Walking a Nanobody Across the Face of a Pseudomonas Oxidoreductase

The surface to picture is a patch on an SDR family NAD(P)-dependent oxidoreductase from Pseudomonas. Its center is a helix running through R66, T69, H70, E73 and A74 to H75. Beside it lie strand residues such as F29 and H55, and loop residues such as S3, D49, R50 and R77. So the patch offers greasy spots, exposed backbone, and charges of both signs. Enzymes of this family typically use a nucleotide cofactor to move hydride on and off their substrates. The sequence shown may be only one domain of the protein.

Target sequence: MTSTIAIITGAAQGIGAAIARRFVQEGCFVYVTDVNDVLGRATVTALGDRACYLHLDVRSEEDWQRVTTHVLEAHGRLDVVVNNAGITGFEQGAAQHDPEHA

The binder was a nanobody, a single antibody domain that reaches its target mainly through three loops, CDR1, CDR2 and CDR3. Residues are numbered sequentially along each chain.

Starting binder, our first baseline: QVQLVESGGGLVQAGGTLKLSCAASGSISDLDVMAWYRQAPGKQRELVASITSSGFTDYADSVKGRFTISKDNAENTLYLRMNSLKPEDTAVYYCKAIPTTRRSLDSYWGQGTQVTVSS

A model of the two together, with the target as the first chain:
Amino acid sequence: MTSTIAIITGAAQGIGAAIARRFVQEGCFVYVTDVNDVLGRATVTALGDRACYLHLDVRSEEDWQRVTTHVLEAHGRLDVVVNNAGITGFEQGAAQHDPEHA
Amino acid sequence: QVQLVESGGGLVQAGGTLKLSCAASGSISDLDVMAWYRQAPGKQRELVASITSSGFTDYADSVKGRFTISKDNAENTLYLRMNSLKPEDTAVYYCKAIPTTRRSLDSYWGQGTQVTVSS
Repeated sequence: MTSTIAIITGAAQGIGAAIARRFVQEGCFVYVTDVNDVLGRATVTALGDRACYLHLDVRSEEDWQRVTTHVLEAHGRLDVVVNNAGITGFEQGAAQHDPEHA
Repeated sequence: QVQLVESGGGLVQAGGTLKLSCAASGSISDLDVMAWYRQAPGKQRELVASITSSGFTDYADSVKGRFTISKDNAENTLYLRMNSLKPEDTAVYYCKAIPTTRRSLDSYWGQGTQVTVSS
């Protein structure tokens, strides 16, 4: 019985938190990630035992490595990444909204 | 800073049951996940089961339905009940503790306990 494991960025509030809530309602285990630790932990408390908070600045490759390593070590997989916080990975391109990879 | 001590390993016949324990001590308030890993001879260490601080559990496909992870928060002890053991479950089993990762990739390992399942 394997739940979907998801990371959602910018998920401490707003649209990101709403996405996290929907994923939890559908049976996923959700990593709520944001730079606002206080608000992020509050959101996870409201979501219950199918959510966990991790600090993640989406512009930081180091933060991505730390978060993805944590999730992979905890669950052996990472099924979905919702990059709500913005566009990542396009340091030299024109304005784009297509995330490169998580 | 975190010490993990496993016990409960041993030799068992196929179809048997073992219960592994891992006592955690030290600076344990920041732990997010506790897990069991195993390493068979000549193989890479693999995740067997994990439990989050909120109680969410996850299992490798090869052990689902046979193994149960649990924890006793009052005693800071992680358990793995292994039923219906197979020779393929023969490995050194390691307890792992994963802290909240905001600032570090540090995790903690026990020394391991041998489980041997004979035909």

Every complex here was a predicted structure, and every verdict on binding came from scoring those predictions, not from an experiment. Each candidate was built on the baseline of its moment and replaced it only if it was predicted to do better.

1. The first candidate carried I98G, in CDR3. In the baseline, I98 lay against the target's H70, E73 and A74. The predicted binding outcome for I98G, with the baseline as the point of comparison, was a large loss, so I98 stayed. The model no longer settled on a reliable placement for this residue. Glycine has no side chain, so the likely reason is that the greasy contact was simply gone.

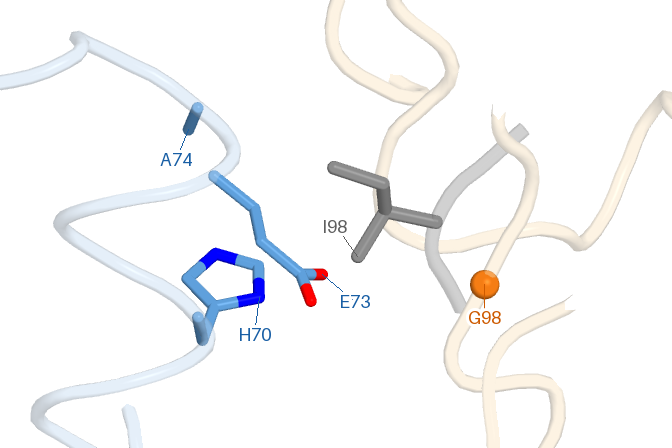
Close-up of I98G, with the old side chain in gray, the new one in orange, and the target's H70, E73 and A74 in blue. In every panel, a dashed line is a polar contact in that particular model; a bond that most other predictions lack is treated as absent in the text.

2. The next candidate combined three mutations: D32N in CDR1, S53I in CDR2 and P99K in CDR3. D32 hydrogen-bonded to the target's H70 and packed against it, S53 had no steady contact, and P99 only grazed H70. Adding the three together should make binding tighter, by a plain margin in the prediction, and the triple mutant became the new baseline. N32 kept its packing on H70 but lost the hydrogen bond, while I53 and K99 made no steady contact. The new contacts belonged to an unmutated neighbor, T100, which now packed on L54 and R66 and hydrogen-bonded to H70. I98 gave up its contact with A74. With three changes at once, none can be given the credit.

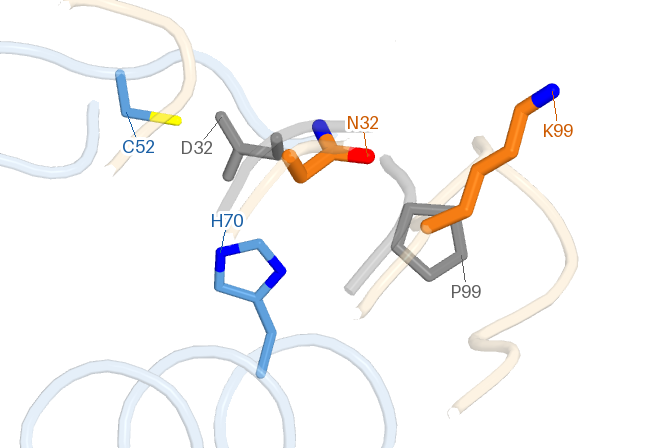
Close-up of D32N and P99K, with the target's C52 and H70.

3. Three more mutations came together: S54D in CDR2, with I98L and S104Y in CDR3. S54 used its side chain to hydrogen-bond to the backbone of the target's D49 and also packed there. I98 now rested on E73, and S104 came only slightly near R66. The triple variant probably binds much less strongly, according to the prediction, and the baseline held. No trustworthy pose emerged, so the new contacts can't be read. One plausible contributor is D54, which would put a negative charge beside the negative D49, but the three effects can't be separated.

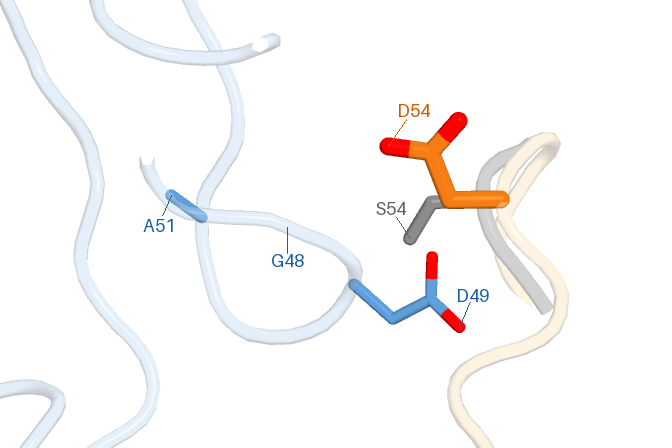
Close-up of S54D, laid onto the earlier design's pose, with the target's G48, D49 and A51.

4. Next came F56N, in CDR2. F56 was the broadest greasy contact in that loop, packing on the target's S3, F29, R50 and H75. In simulations of the complex, the F56N variant bound far less favorably than the baseline, and F56 was kept. The predicted pose lost its certainty. Asparagine is smaller and polar, so it probably could not fill the space that the phenyl ring had covered.

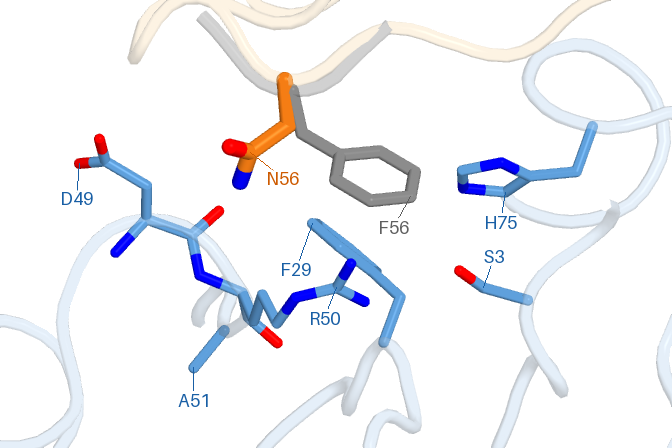
Close-up of F56N, laid onto the earlier design's pose, with the target's S3, F29, D49, R50, A51 and H75.

5. This candidate returned to CDR3 with I98N. The isoleucine was packing on the target's E73. After I98N, the predicted affinity for the target was much lower, and the mutation was dropped. Again the model could not place the residue with confidence. Asparagine is not far from isoleucine in size, so the likelier problem was swapping a greasy side chain for a polar one.

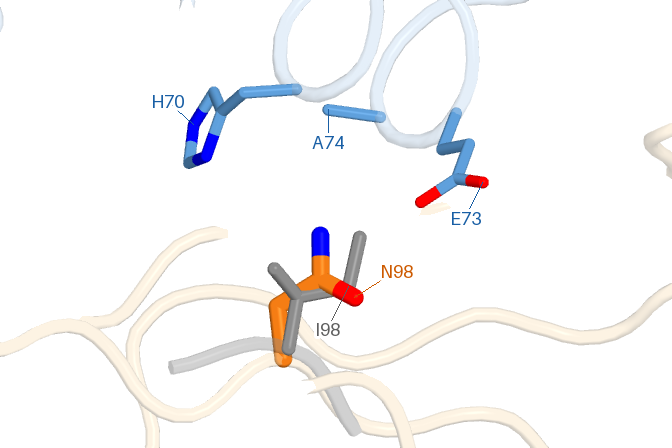
Close-up of I98N, with the target's H70, E73 and A74.

6. Then F56H, which kept a ring at position 56. The phenylalanine still covered the target's S3, F29, R50 and H75. The model said F56H severely weakens the interface with the target, and the baseline stood. No dependable pose was left to inspect. Histidine is aromatic, but it is smaller and more polar than phenylalanine, which suggests that a ring alone does not meet the need here.

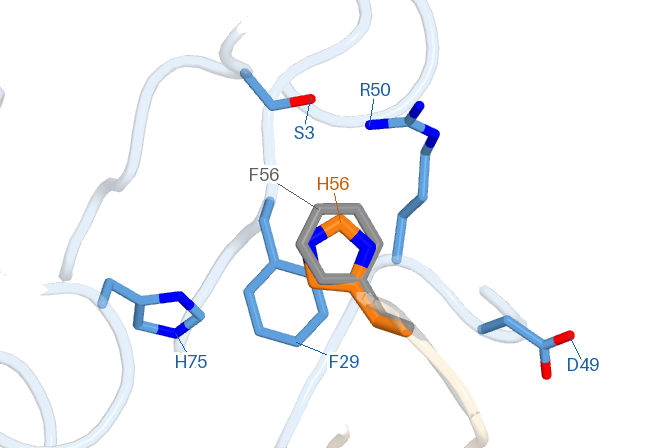
Close-up of F56H, laid onto the earlier design's pose, with the target's S3, F29, D49, R50 and H75.

7. Attention moved to CDR1 with V33N. V33 packed on A74, a small greasy residue on the target's helix. The predicted binding outcome for V33N, against the baseline, was a loss, though not among the severe ones, and V33 remained. N33 still packed on A74, so the contact itself survived. A polar side chain against alanine is probably a poorer match than valine.

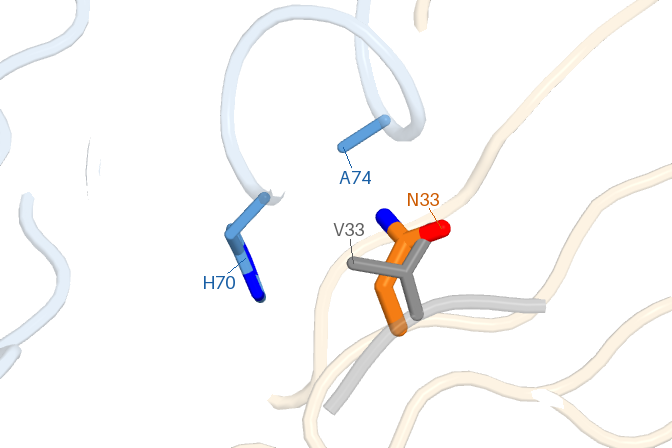
Close-up of V33N, with the target's H70 and A74.

8. I98Y tried a large aromatic side chain where isoleucine had been resting on the target's E73. Adding I98Y should make binding much weaker, by the model's estimate, and it was not carried forward. The model gave no firm placement for the tyrosine. Its bulk, far greater than isoleucine's, may have been more than this spot could take.

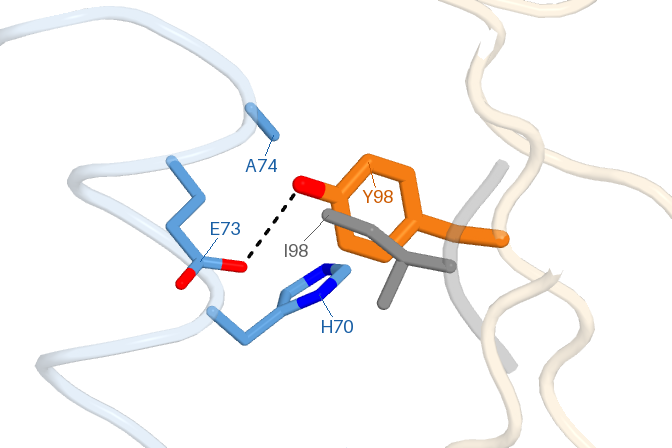
Close-up of I98Y, with the target's H70, E73 and A74.

9. S54K tested position 54 by itself. The serine hydrogen-bonded to the backbone of the target's D49 and packed against that residue. The S54K variant probably binds far less strongly, the prediction said, and S54 was retained. The pose became unreliable. Lysine's positive charge might have seemed a good partner for D49, so its length and bulk are the likelier trouble.

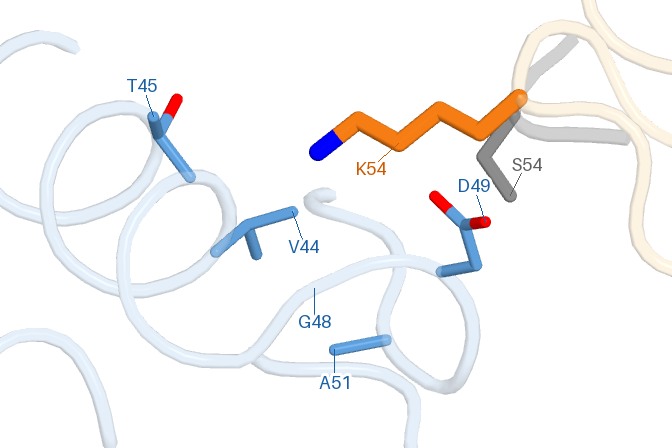
Close-up of S54K, laid onto the earlier design's pose, with the target's V44, T45, G48, D49 and A51.

10. V33H went back to CDR1, where valine packed on the target's A74. In simulations of the complex, the V33H variant bound far less favorably than the baseline, so the valine stayed. Yet H33 kept the packing and added a side-chain hydrogen bond to the backbone of A74, and I98 touched A74 again. On the other side of the ledger, D58 lost its hydrogen bond to H75. The larger, more polar histidine may have disturbed its surroundings at a cost that one new bond did not repay.

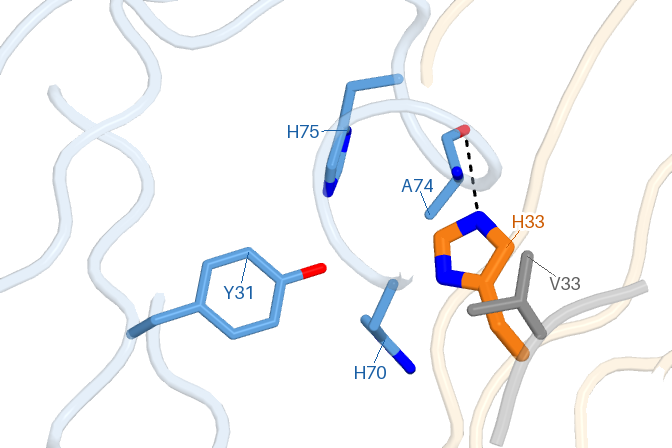
Close-up of V33H, with the target's Y31, H70, A74 and H75.

11. D58N, in CDR2, was a small change in shape but a full change in charge. D58 hydrogen-bonded to the target's H75 and formed a salt bridge with R77. After D58N, the predicted affinity was lower, by a clear but not extreme margin, and D58 was kept. N58 only skimmed H75, and the salt bridge was gone. Neutral asparagine cannot pair with arginine's positive charge, which probably accounts for much of the loss.

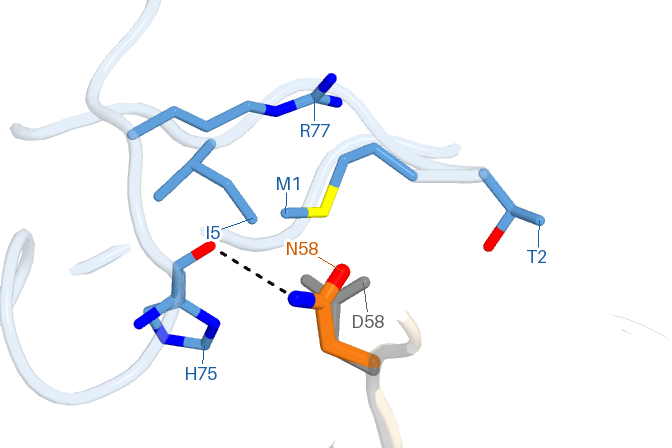
Close-up of D58N, with the target's M1, T2, I5, H75 and R77.

12. L105I, in CDR3, exchanged one greasy side chain for another of the same size. L105 packed on the target's R66, T69 and H70. The model said L105I leaves the interface with the target about as strong as before, and with no gain to claim, the baseline kept its leucine. I105 packed on the same three residues. Similar size and greasiness probably explain the near tie.

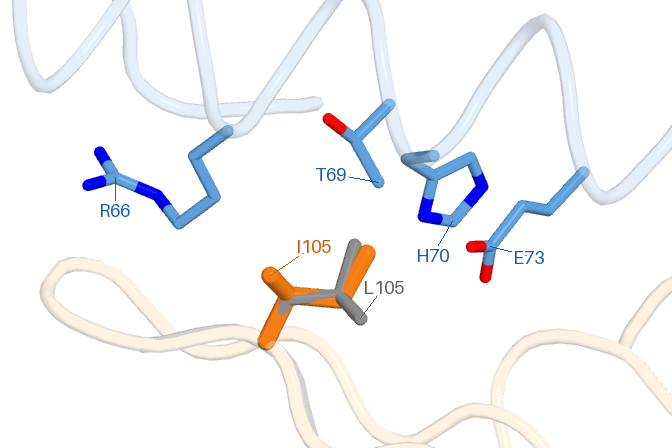
Close-up of L105I, with the target's R66, T69, H70 and E73.

13. Three mutations arrived together: S54H and F56L in CDR2, and T101I in CDR3. S54 held the backbone of the target's D49, F56 packed on S3, F29, R50 and H75, and T101 hydrogen-bonded to R66 through its own backbone. The predicted binding outcome for the trio, against the baseline, was a heavy loss, and none was adopted. The pose could not be relied on. Leucine is greasy but lacks the ring, and histidine is bulkier than serine; either could have hurt, and this candidate can't say which did.

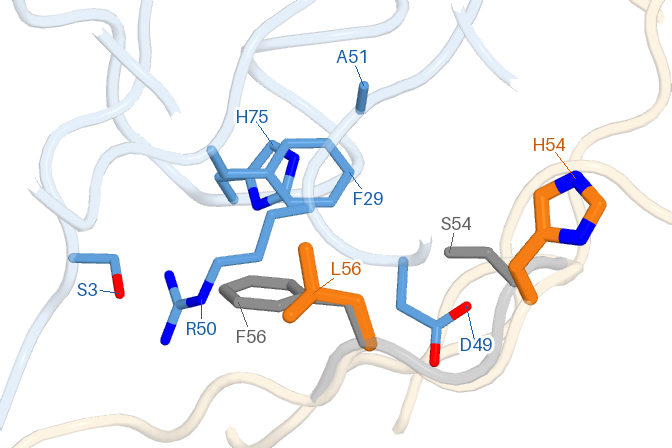
Close-up of F56L and S54H, laid onto the earlier design's pose, with the target's S3, F29, D49, R50, A51 and H75.

14. S104T, in CDR3, added little more than a methyl group. S104 had only a marginal contact with the target's R66. Adding S104T should make binding tighter, the model predicted, and the mutation joined the baseline. T104 had the same marginal contact with R66, so the contacts don't explain the gain.

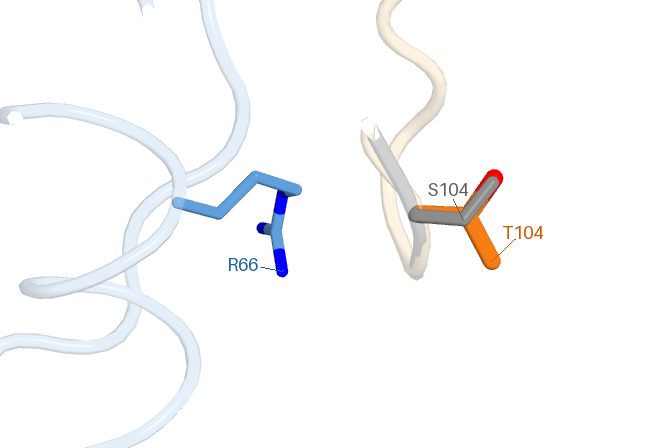
Close-up of S104T, with the target's R66.

15. S107R, near the end of CDR3, came next. S107 hydrogen-bonded to the target's E73. The S107R variant probably binds more strongly, by the prediction, and it became the new baseline. R107 packed on E73 and formed a salt bridge with it, while R103 gained a hydrogen bond from its backbone to R66. Placing a positive charge against a negative one is the likely source of the benefit.

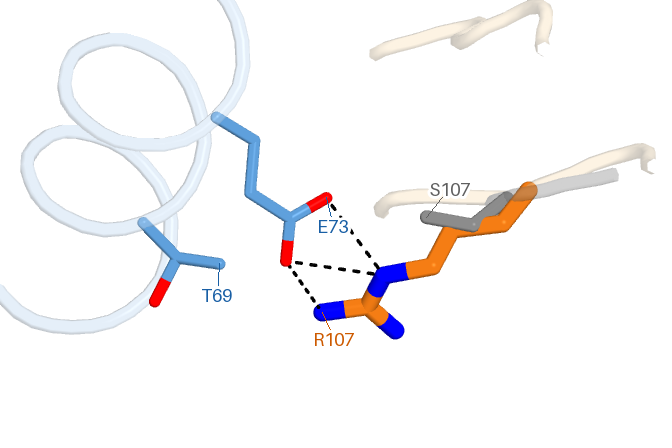
Close-up of S107R, with the target's T69 and E73.

16. This candidate combined F56L in CDR2 with R102W and R107K in CDR3. F56 had its usual contacts with the target's S3, F29, R50 and H75. R102 formed a salt bridge with D37, packed on H55 and hydrogen-bonded through its backbone to R66, and R107 gripped E73. In simulations of the complex, the triple variant bound far less favorably than the baseline, which was left unchanged. No reliable pose was available. Tryptophan carries no charge to pair with D37, a likely handicap, but the loss can't be pinned on one mutation.

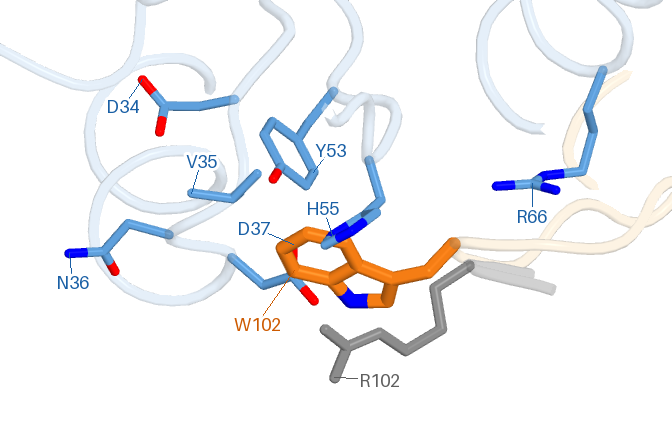
Close-up of R102W, laid onto the earlier design's pose, with the target's D34, V35, N36, D37, Y53, H55 and R66.

17. F56N was tried again, now on a baseline that also carried T104 and R107. F56 still packed on the target's S3, F29, R50 and H75. After F56N, the predicted affinity was much lower once more, and the phenylalanine stayed. The pose was again uncertain. The added salt bridge at E73 evidently did not make up for a small polar residue at position 56.

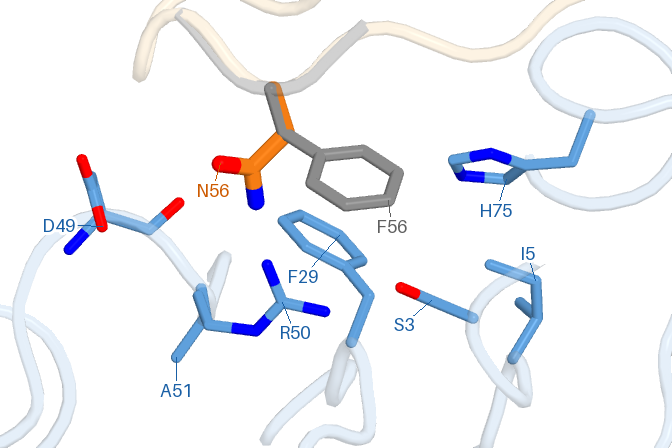
Close-up of F56N, laid onto the earlier design's pose, with the target's S3, I5, F29, D49, R50, A51 and H75.

The overall best was therefore the candidate from paragraph 15, carrying D32N, S53I, P99K, S104T and S107R. It was predicted to bind far better than the starting nanobody, with a confidently modeled interface.

Final binder: QVQLVESGGGLVQAGGTLKLSCAASGSISDLNVMAWYRQAPGKQRELVASITISGFTDYADSVKGRFTISKDNAENTLYLRMNSLKPEDTAVYYCKAIKTTRRTLDRYWGQGTQVTVSS

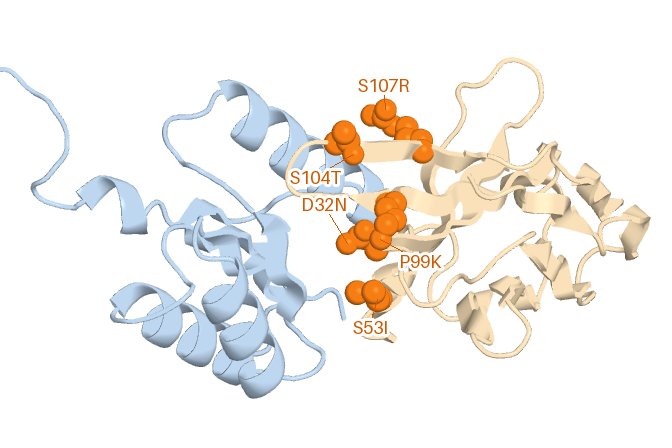
The whole final complex, with the target in pale blue, the binder in pale orange, and the side chains that differ from the start as orange spheres.

So what does this target want from a binder? The predictions favor a large, greasy aromatic at position 56, to cover S3, F29, R50 and H75. Asparagine failed there twice and histidine once, while leucine appeared only in losing combinations. At 54 they favor a small serine that can reach the backbone of D49. Lysine alone was costly, and aspartate and histidine fared badly in company.

Against the helix, they favor a compact greasy residue at 33, beside A74, and isoleucine at 98. Glycine, asparagine and tyrosine all did badly at 98, and leucine remains unresolved because it was tried only in a group. I98 also makes no listed contact in the final pose, so contacts alone do not account for its sensitivity. Position 105 was more forgiving, with leucine and isoleucine nearly equal.

Charge matters around the edges. The predictions favor a negative residue at 58 to face R77 and a positive one at 107 to face E73. R102 looks valuable opposite D37, though it was never tested alone. The things to avoid are polar replacements in the greasy contacts, bulk at 54, and loss of the charge at 58. The gains from D32N, S53I and P99K belong to the group, and the benefit of S104T still lacks an explanation.